Side-chain changes in a minibinder against an integron gene cassette protein

The target was an integron gene cassette protein from Actinomycetes.

Target sequence: MNTPDFIDCCRTPELGVVRTLYASHHDMESLQQCTSCGTYWFHRFHERIDWTSGDDDLTSWFTALTDEEGARLRIMTEGRNEDLSFLTTRPSWMDDHDGVRRVDGAPDHPWS

Starting binder sequence: QSALELLISIVRNALRNLANGLHPLEVLKQFKMDLQRNKRKFKGKVPEDTIKFFKDRMDALKEAAYSNDKEKFRSILEMYLEKVQQ

Co-folded model of the target and the binder:
Amino acid sequence: MNTPDFIDCCRTPELGVVRTLYASHHDMESLQQCTSCGTYWFHRFHERIDWTSGDDDLTSWFTALTDEEGARLRIMTEGRNEDLSFLTTRPSWMDDHDGVRRVDGAPDHPWS
Amino acid sequence: QSALELLISIVRNALRNLANGLHPLEVLKQFKMDLQRNKRKFKGKVPEDTIKFFKDRMDALKEAAYSNDKEKFRSILEMYLEKVQQ
């Protein structure tokens, strides 16, 4: 697994996907965990289709979670039943075509 | 590292992720992010027919991922790898 260079939970981070929380053609949310230090990360992916160029415009957000938050999402009942609104104000890494930067939260899910 | 070697490494990483059990949708999105992140390095350095080969098959790759058709998804990635290595 390629772990993005900006992931900073430890000296040798290595993220693995624990489970997919939501998936559609243009969006994905997953719970990931660092196999080196155990920190949980929330990953949100969004794809915007550029109909004029034929190239997609991709954005990822990575949000470090507390152990309690990660453990809760790990055992969450399948489907989108958990309130994830706390993530919208949690400091996150944003990775898009312009590069990587810190942001104050991932944007709202497209249909939330 | 040449542009072609970088492209080869991106395709090989996608194949590795798939072999390690990652769902094809996760592999697809990681693969597309890797391509986007390195797009400037490919411009003018990757043969145009190779770029066309990738673009022509992207819809089929997406469809295989959406339908969880792991064997078809893998086969398209293998065709990409073979094309880049020509």

All structures and binding outcomes described here were predicted by computation, and none was measured in an experiment.

1. The change E26->T, in binder helix 2, scored above the starting sequence. The glutamate had rested against target V17 and M28, whereas threonine kept the M28 contact and hydrogen-bonded to target T20. The binder also shifted: its L25 met target A23 and S24, while its M33 and Q36 lost contacts with target L58. A short side chain with a hydroxyl probably suited this spot better than a long acidic one. This variant became the parent sequence, the base for subsequent changes.

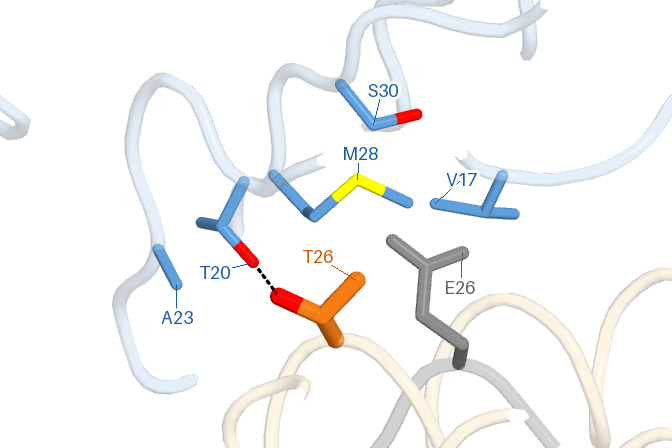
E26->T is shown with the old side chain in gray, the new one in orange, and target V17, T20, A23, M28 and S30 in blue. These views use one predicted model apiece and draw its polar contacts as dashes; the description keeps to bonds found in a majority of the models.

2. With R37->V in helix 2, the variant scored far below the parent sequence. The arginine had hydrogen-bonded to the backbone of target N2 and lain against target P4. With valine, the binder could not be placed reliably on the target. Valine is short and has no side-chain donor, so the likely problem was a loss of both reach and polar contact.

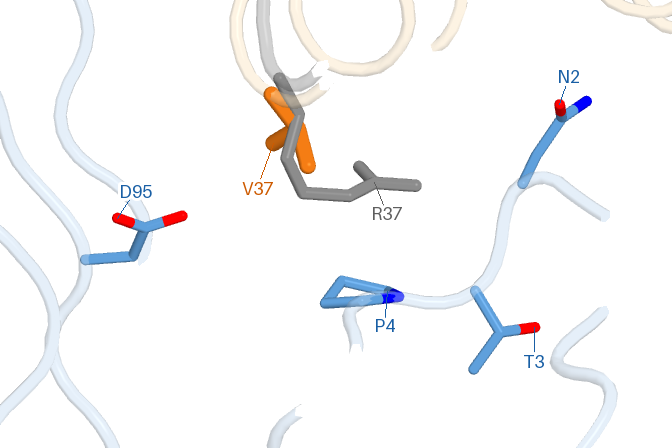
R37->V is shown beside target N2, T3, P4 and D95.

3. The paired changes K29->R and K32->L, both in helix 2, scored far below the parent sequence. Binder K29 had bonded to the backbone of target H25, touched M28 and F45, and formed a salt bridge with E47. Binder K32 had paired with target E47 and D56. The variant had no dependable binding geometry. Removing a positive charge beside two carboxylates was a plausible cause, although the effects of the two changes could not be separated.

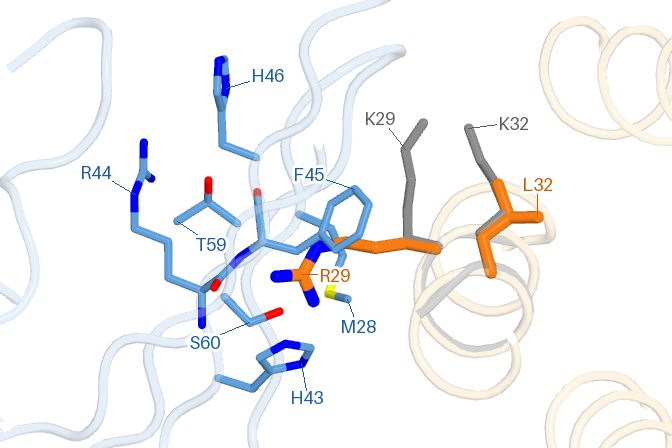
K29->R and K32->L are overlaid on the parent sequence's pose, near target M28, H43, F45, T59 and S60.

4. K62->A, in helix 3, scored below the parent sequence. The lysine had formed a salt bridge with target D56, and alanine made no lasting contact. Binder M33 also traded target H43 and F62 for S60 and D95. The result suggested that a positive charge near this acidic target loop was useful even when it came from outside helix 2.

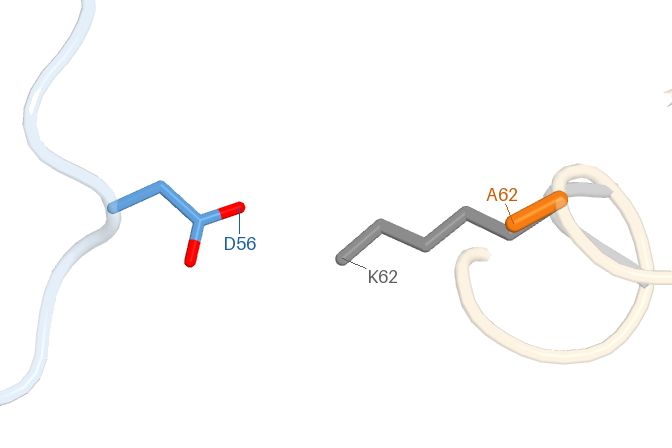
K62->A is shown with target D56.

5. A variant combining Q1->R at the binder's N terminus with I10->Q in helix 1 scored below the parent sequence. Position 1 had no persistent target contact before or after. Binder I10 had only grazed target N2, and glutamine settled against it more fully, while contacts around binder K29 and M33 rearranged. These differences did not clearly explain the decline or tie it to either change.

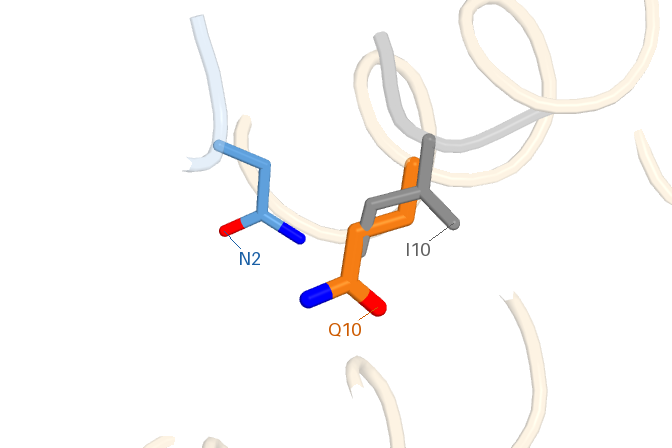
I10->Q is shown next to target N2.

6. Together, L6->M in helix 1 and R37->L in helix 2 scored far below the parent sequence. Binder L6 had made no regular contact, while R37 had engaged target N2 and P4. No convincing pose emerged for the variant. The resemblance to R37->V suggested that a hydrocarbon side chain could not stand in for this arginine, though a contribution from L6->M remained possible.

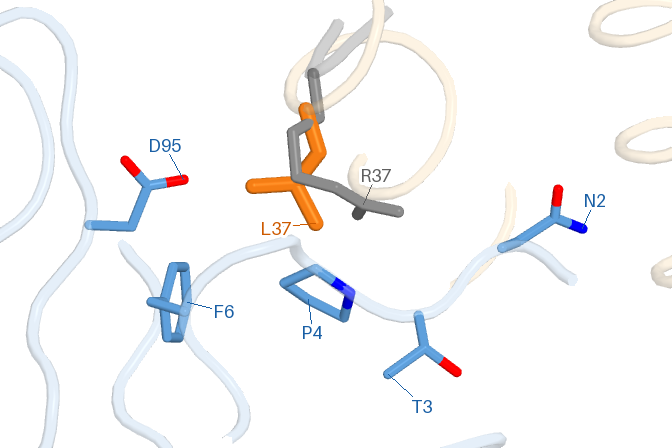
R37->L is shown among target N2, T3, P4, F6 and D95.

7. The helix 3 change Y66->T scored below the parent sequence. The tyrosine had lain against target H25, but threonine found no stable partner. Binder L25 also lost target A23 and S24, and binder L22 lost target R19. A large aromatic ring may have helped seat the binder against the target loop around H25, and new contacts elsewhere apparently did not compensate.

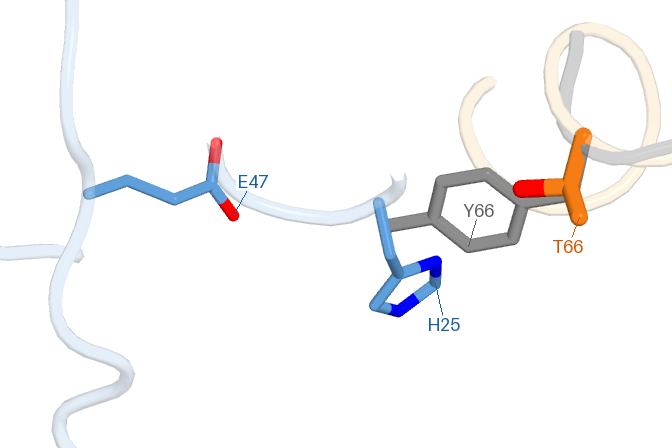
Y66->T is shown with target H25 and E47.

8. Carrying T26->L in helix 2, the next variant scored far below the parent sequence. Threonine had hydrogen-bonded to target T20 while touching M28, and leucine left the binder's placement uncertain. Leucine is bulkier and cannot make that bond. Since glutamate had also scored below threonine, the position appeared to favor a small polar group.

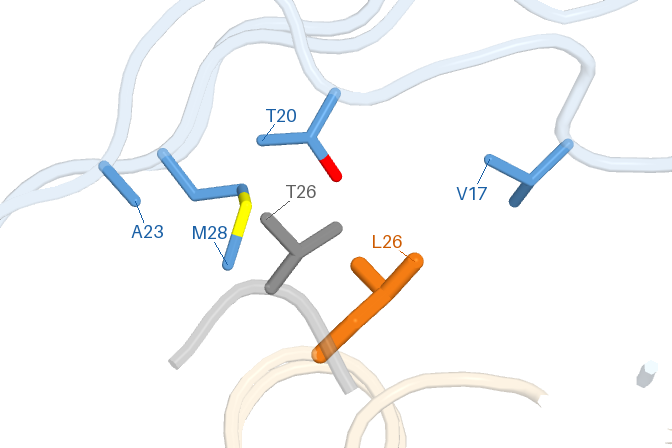
T26->L is shown against target V17, T20, A23 and M28.

9. L4->D, in helix 1, scored about level with the parent sequence. Neither leucine nor aspartate held a contact with the target, which probably explained why so large a difference in chemistry mattered so little. The change was not kept.

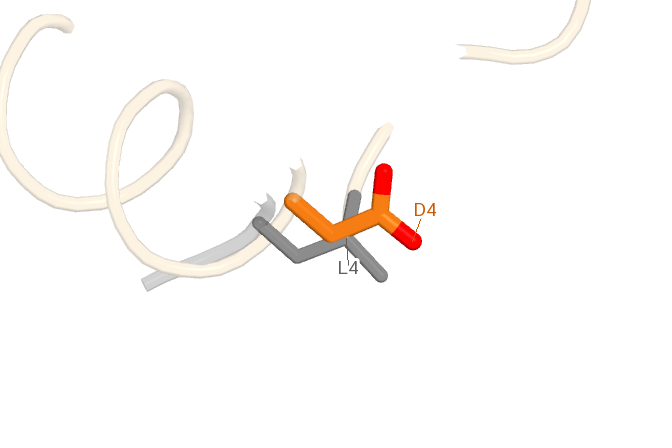
L4->D is shown with no target residue near enough to draw.

10. On its own, K32->I in helix 2 scored far below the parent sequence. Isoleucine could not reproduce the lysine's salt bridges to target E47 and D56, and no trustworthy pose was found. This variant isolated position 32 and supported the inference from variant 3 that the target's acidic patch needed a positive partner there.

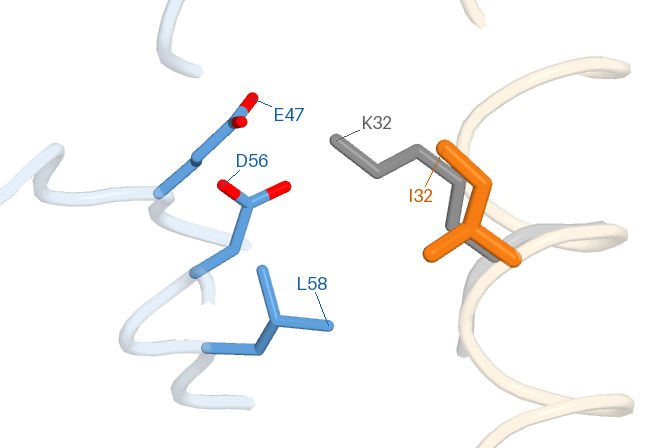
K32->I is shown facing target E47, D56 and L58.

11. When D34->K in helix 2 was combined with T50->L in helix 3, the variant scored below the parent sequence. Binder D34 had touched target N2, and lysine kept that contact and added a hydrogen bond to its backbone. Position 50 had no consistent target contact in either form. Binder Q30 switched its hydrogen bond from target Q32 to H43. The contacts left the decline unexplained, a reminder that an added hydrogen bond need not improve predicted binding.

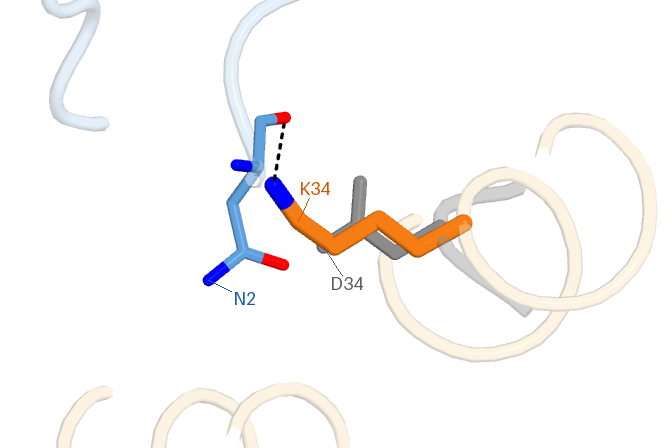
D34->K is shown alongside target N2.

12. The helix 2 pair L25->D and K29->N scored far below the parent sequence. Binder L25 had covered target A23 and S24, and binder K29 had reached target H25, M28, F45 and E47. The variant adopted no well-defined pose. Aspartate put a charge where a nonpolar group had fitted, and asparagine removed both length and positive charge. Either change, or both, could have been responsible.

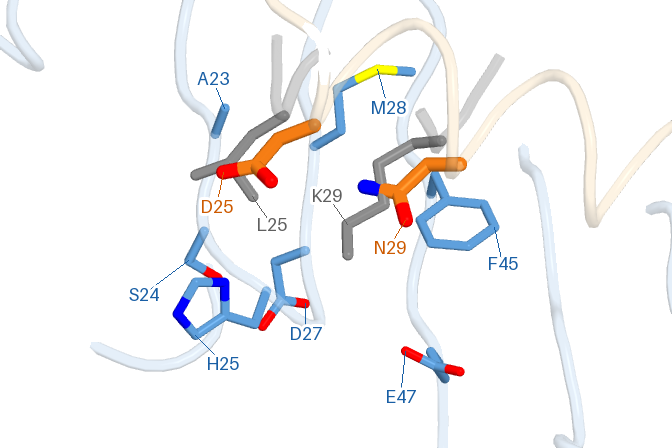
L25->D and K29->N are shown with target A23, S24, H25, M28, F45 and E47.

13. K29->H, in helix 2, scored above the parent sequence. Histidine gave up the salt bridge to target E47 but preserved the packing against M28 and F45 and the hydrogen bond to the H25 backbone. It also bonded to the backbone of target S24, and binder L25 gained contact with target H25. In this sequence context, a ring able to combine packing with hydrogen bonding may have fitted the site better. The change joined T26 in the parent sequence.

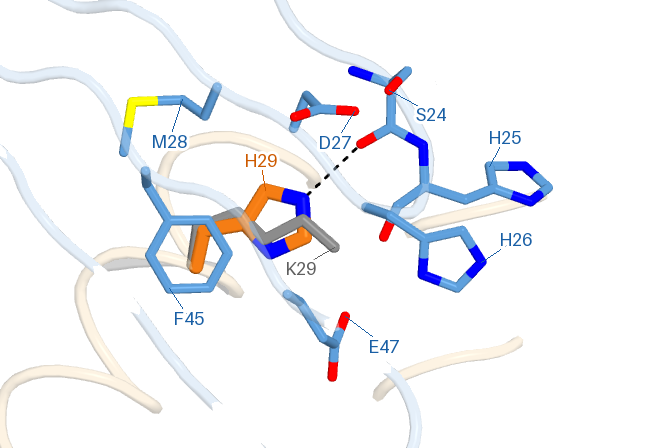
K29->H is shown near target S24, H25, M28, F45 and E47.

14. With K32->R in helix 2, the variant scored far above the parent sequence. Arginine retained the salt bridges to target E47 and D56 and additionally leaned on L58. Binder M33 also gained contact with target L58, although binder H29 lost its bond to the target H25 backbone. The broad, flat guanidinium group probably spanned the acidic pair while offering more surface for packing than lysine had. R32 was carried forward.

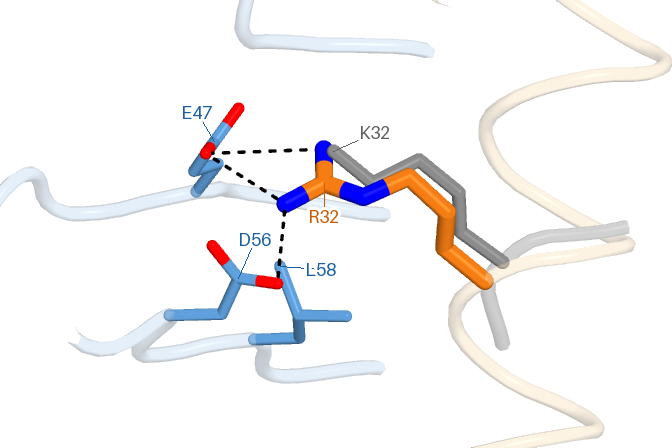
K32->R is shown with target E47, D56 and L58.

15. The combination of L22->V, in the loop before helix 2, and Q30->M, within that helix, scored above the parent sequence. Valine stayed against target V17 but lacked leucine's contact with target R19. Methionine exchanged glutamine's hydrogen bonds to target Q32 and H43 for packing against V17. Binder H23 also met target T20, and binder M33 met target T59. Better nonpolar coverage of target V17 was a reasonable explanation, but neither change could be credited alone. Both entered the parent sequence.

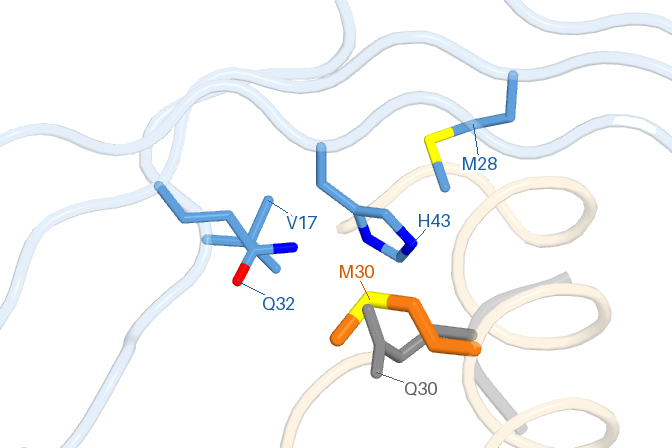
Q30->M is shown among target V17, M28, Q32 and H43.

16. The reversal H29->K, in helix 2, scored roughly the same as the parent sequence. Like histidine, lysine bonded to the backbone of target S24 and lay against M28 and F45. It added a bond to the target H25 backbone and contacts with H26 and D27, without recovering its earlier salt bridge to E47. The advantage of histidine in variant 13 therefore seemed to depend on the surrounding residues. H29 was retained.

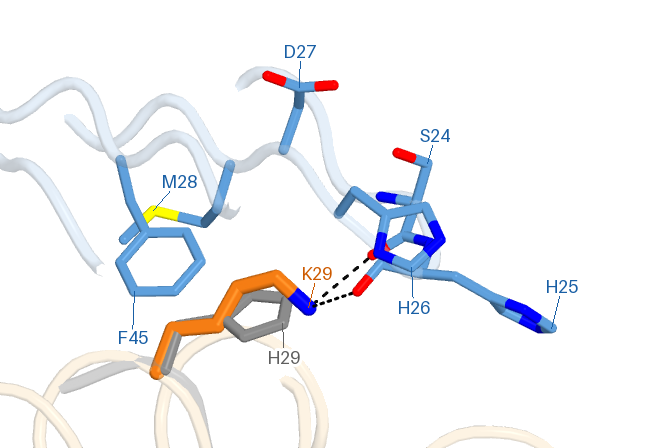
H29->K is shown beside target S24, H25, H26, D27, M28 and F45.

The best design overall was variant 15, which carried L22->V, E26->T, K29->H, Q30->M and K32->R. It scored far above the starting sequence, and its interface was predicted with confidence.

Final binder sequence: QSALELLISIVRNALRNLANGVHPLTVLHMFRMDLQRNKRKFKGKVPEDTIKFFKDRMDALKEAAYSNDKEKFRSILEMYLEKVQQ

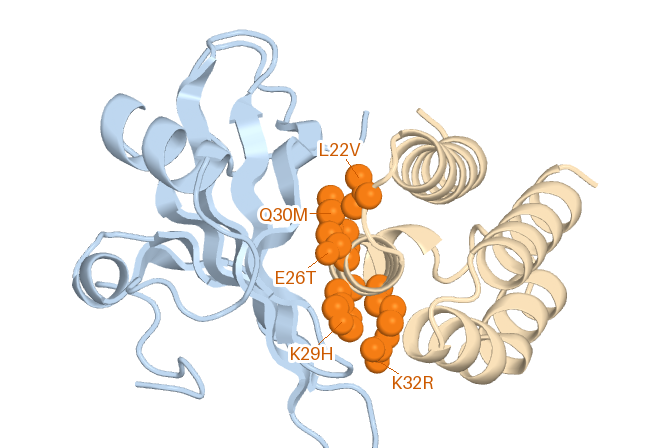
The whole final complex is shown with the target in pale blue, the binder in pale orange, and the side chains that differ from the start as orange spheres.

Against this target, the predictions favored an interface carried mainly by binder helix 2. Binder position 32 called for a positive side chain facing target E47 and D56, with arginine well ahead of lysine. Position 26 did best with a small hydroxyl-bearing residue, threonine, beside target T20. Position 29 suited histidine or, in the final context, lysine, each able to lie against target M28 and F45 while bonding to the neighboring loop backbone. Position 37 favored arginine, which in the final model touched target P4 and paired with D95.

Around these polar anchors, the favored design placed V22 and M30 against target V17, L25 against target A23 and S24, and the aromatic Y66 against target H25. Binder M33 and Q36 both met target L58, and binder S9 hydrogen-bonded to target N2, but these positions were never varied.

The predictions argued most strongly against branched hydrocarbon side chains at binder positions 26, 32 and 37, and against the combination of D25 and N29. They also disfavored shortening binder Y66 or K62, although K62 was no longer among the contacts in the final model.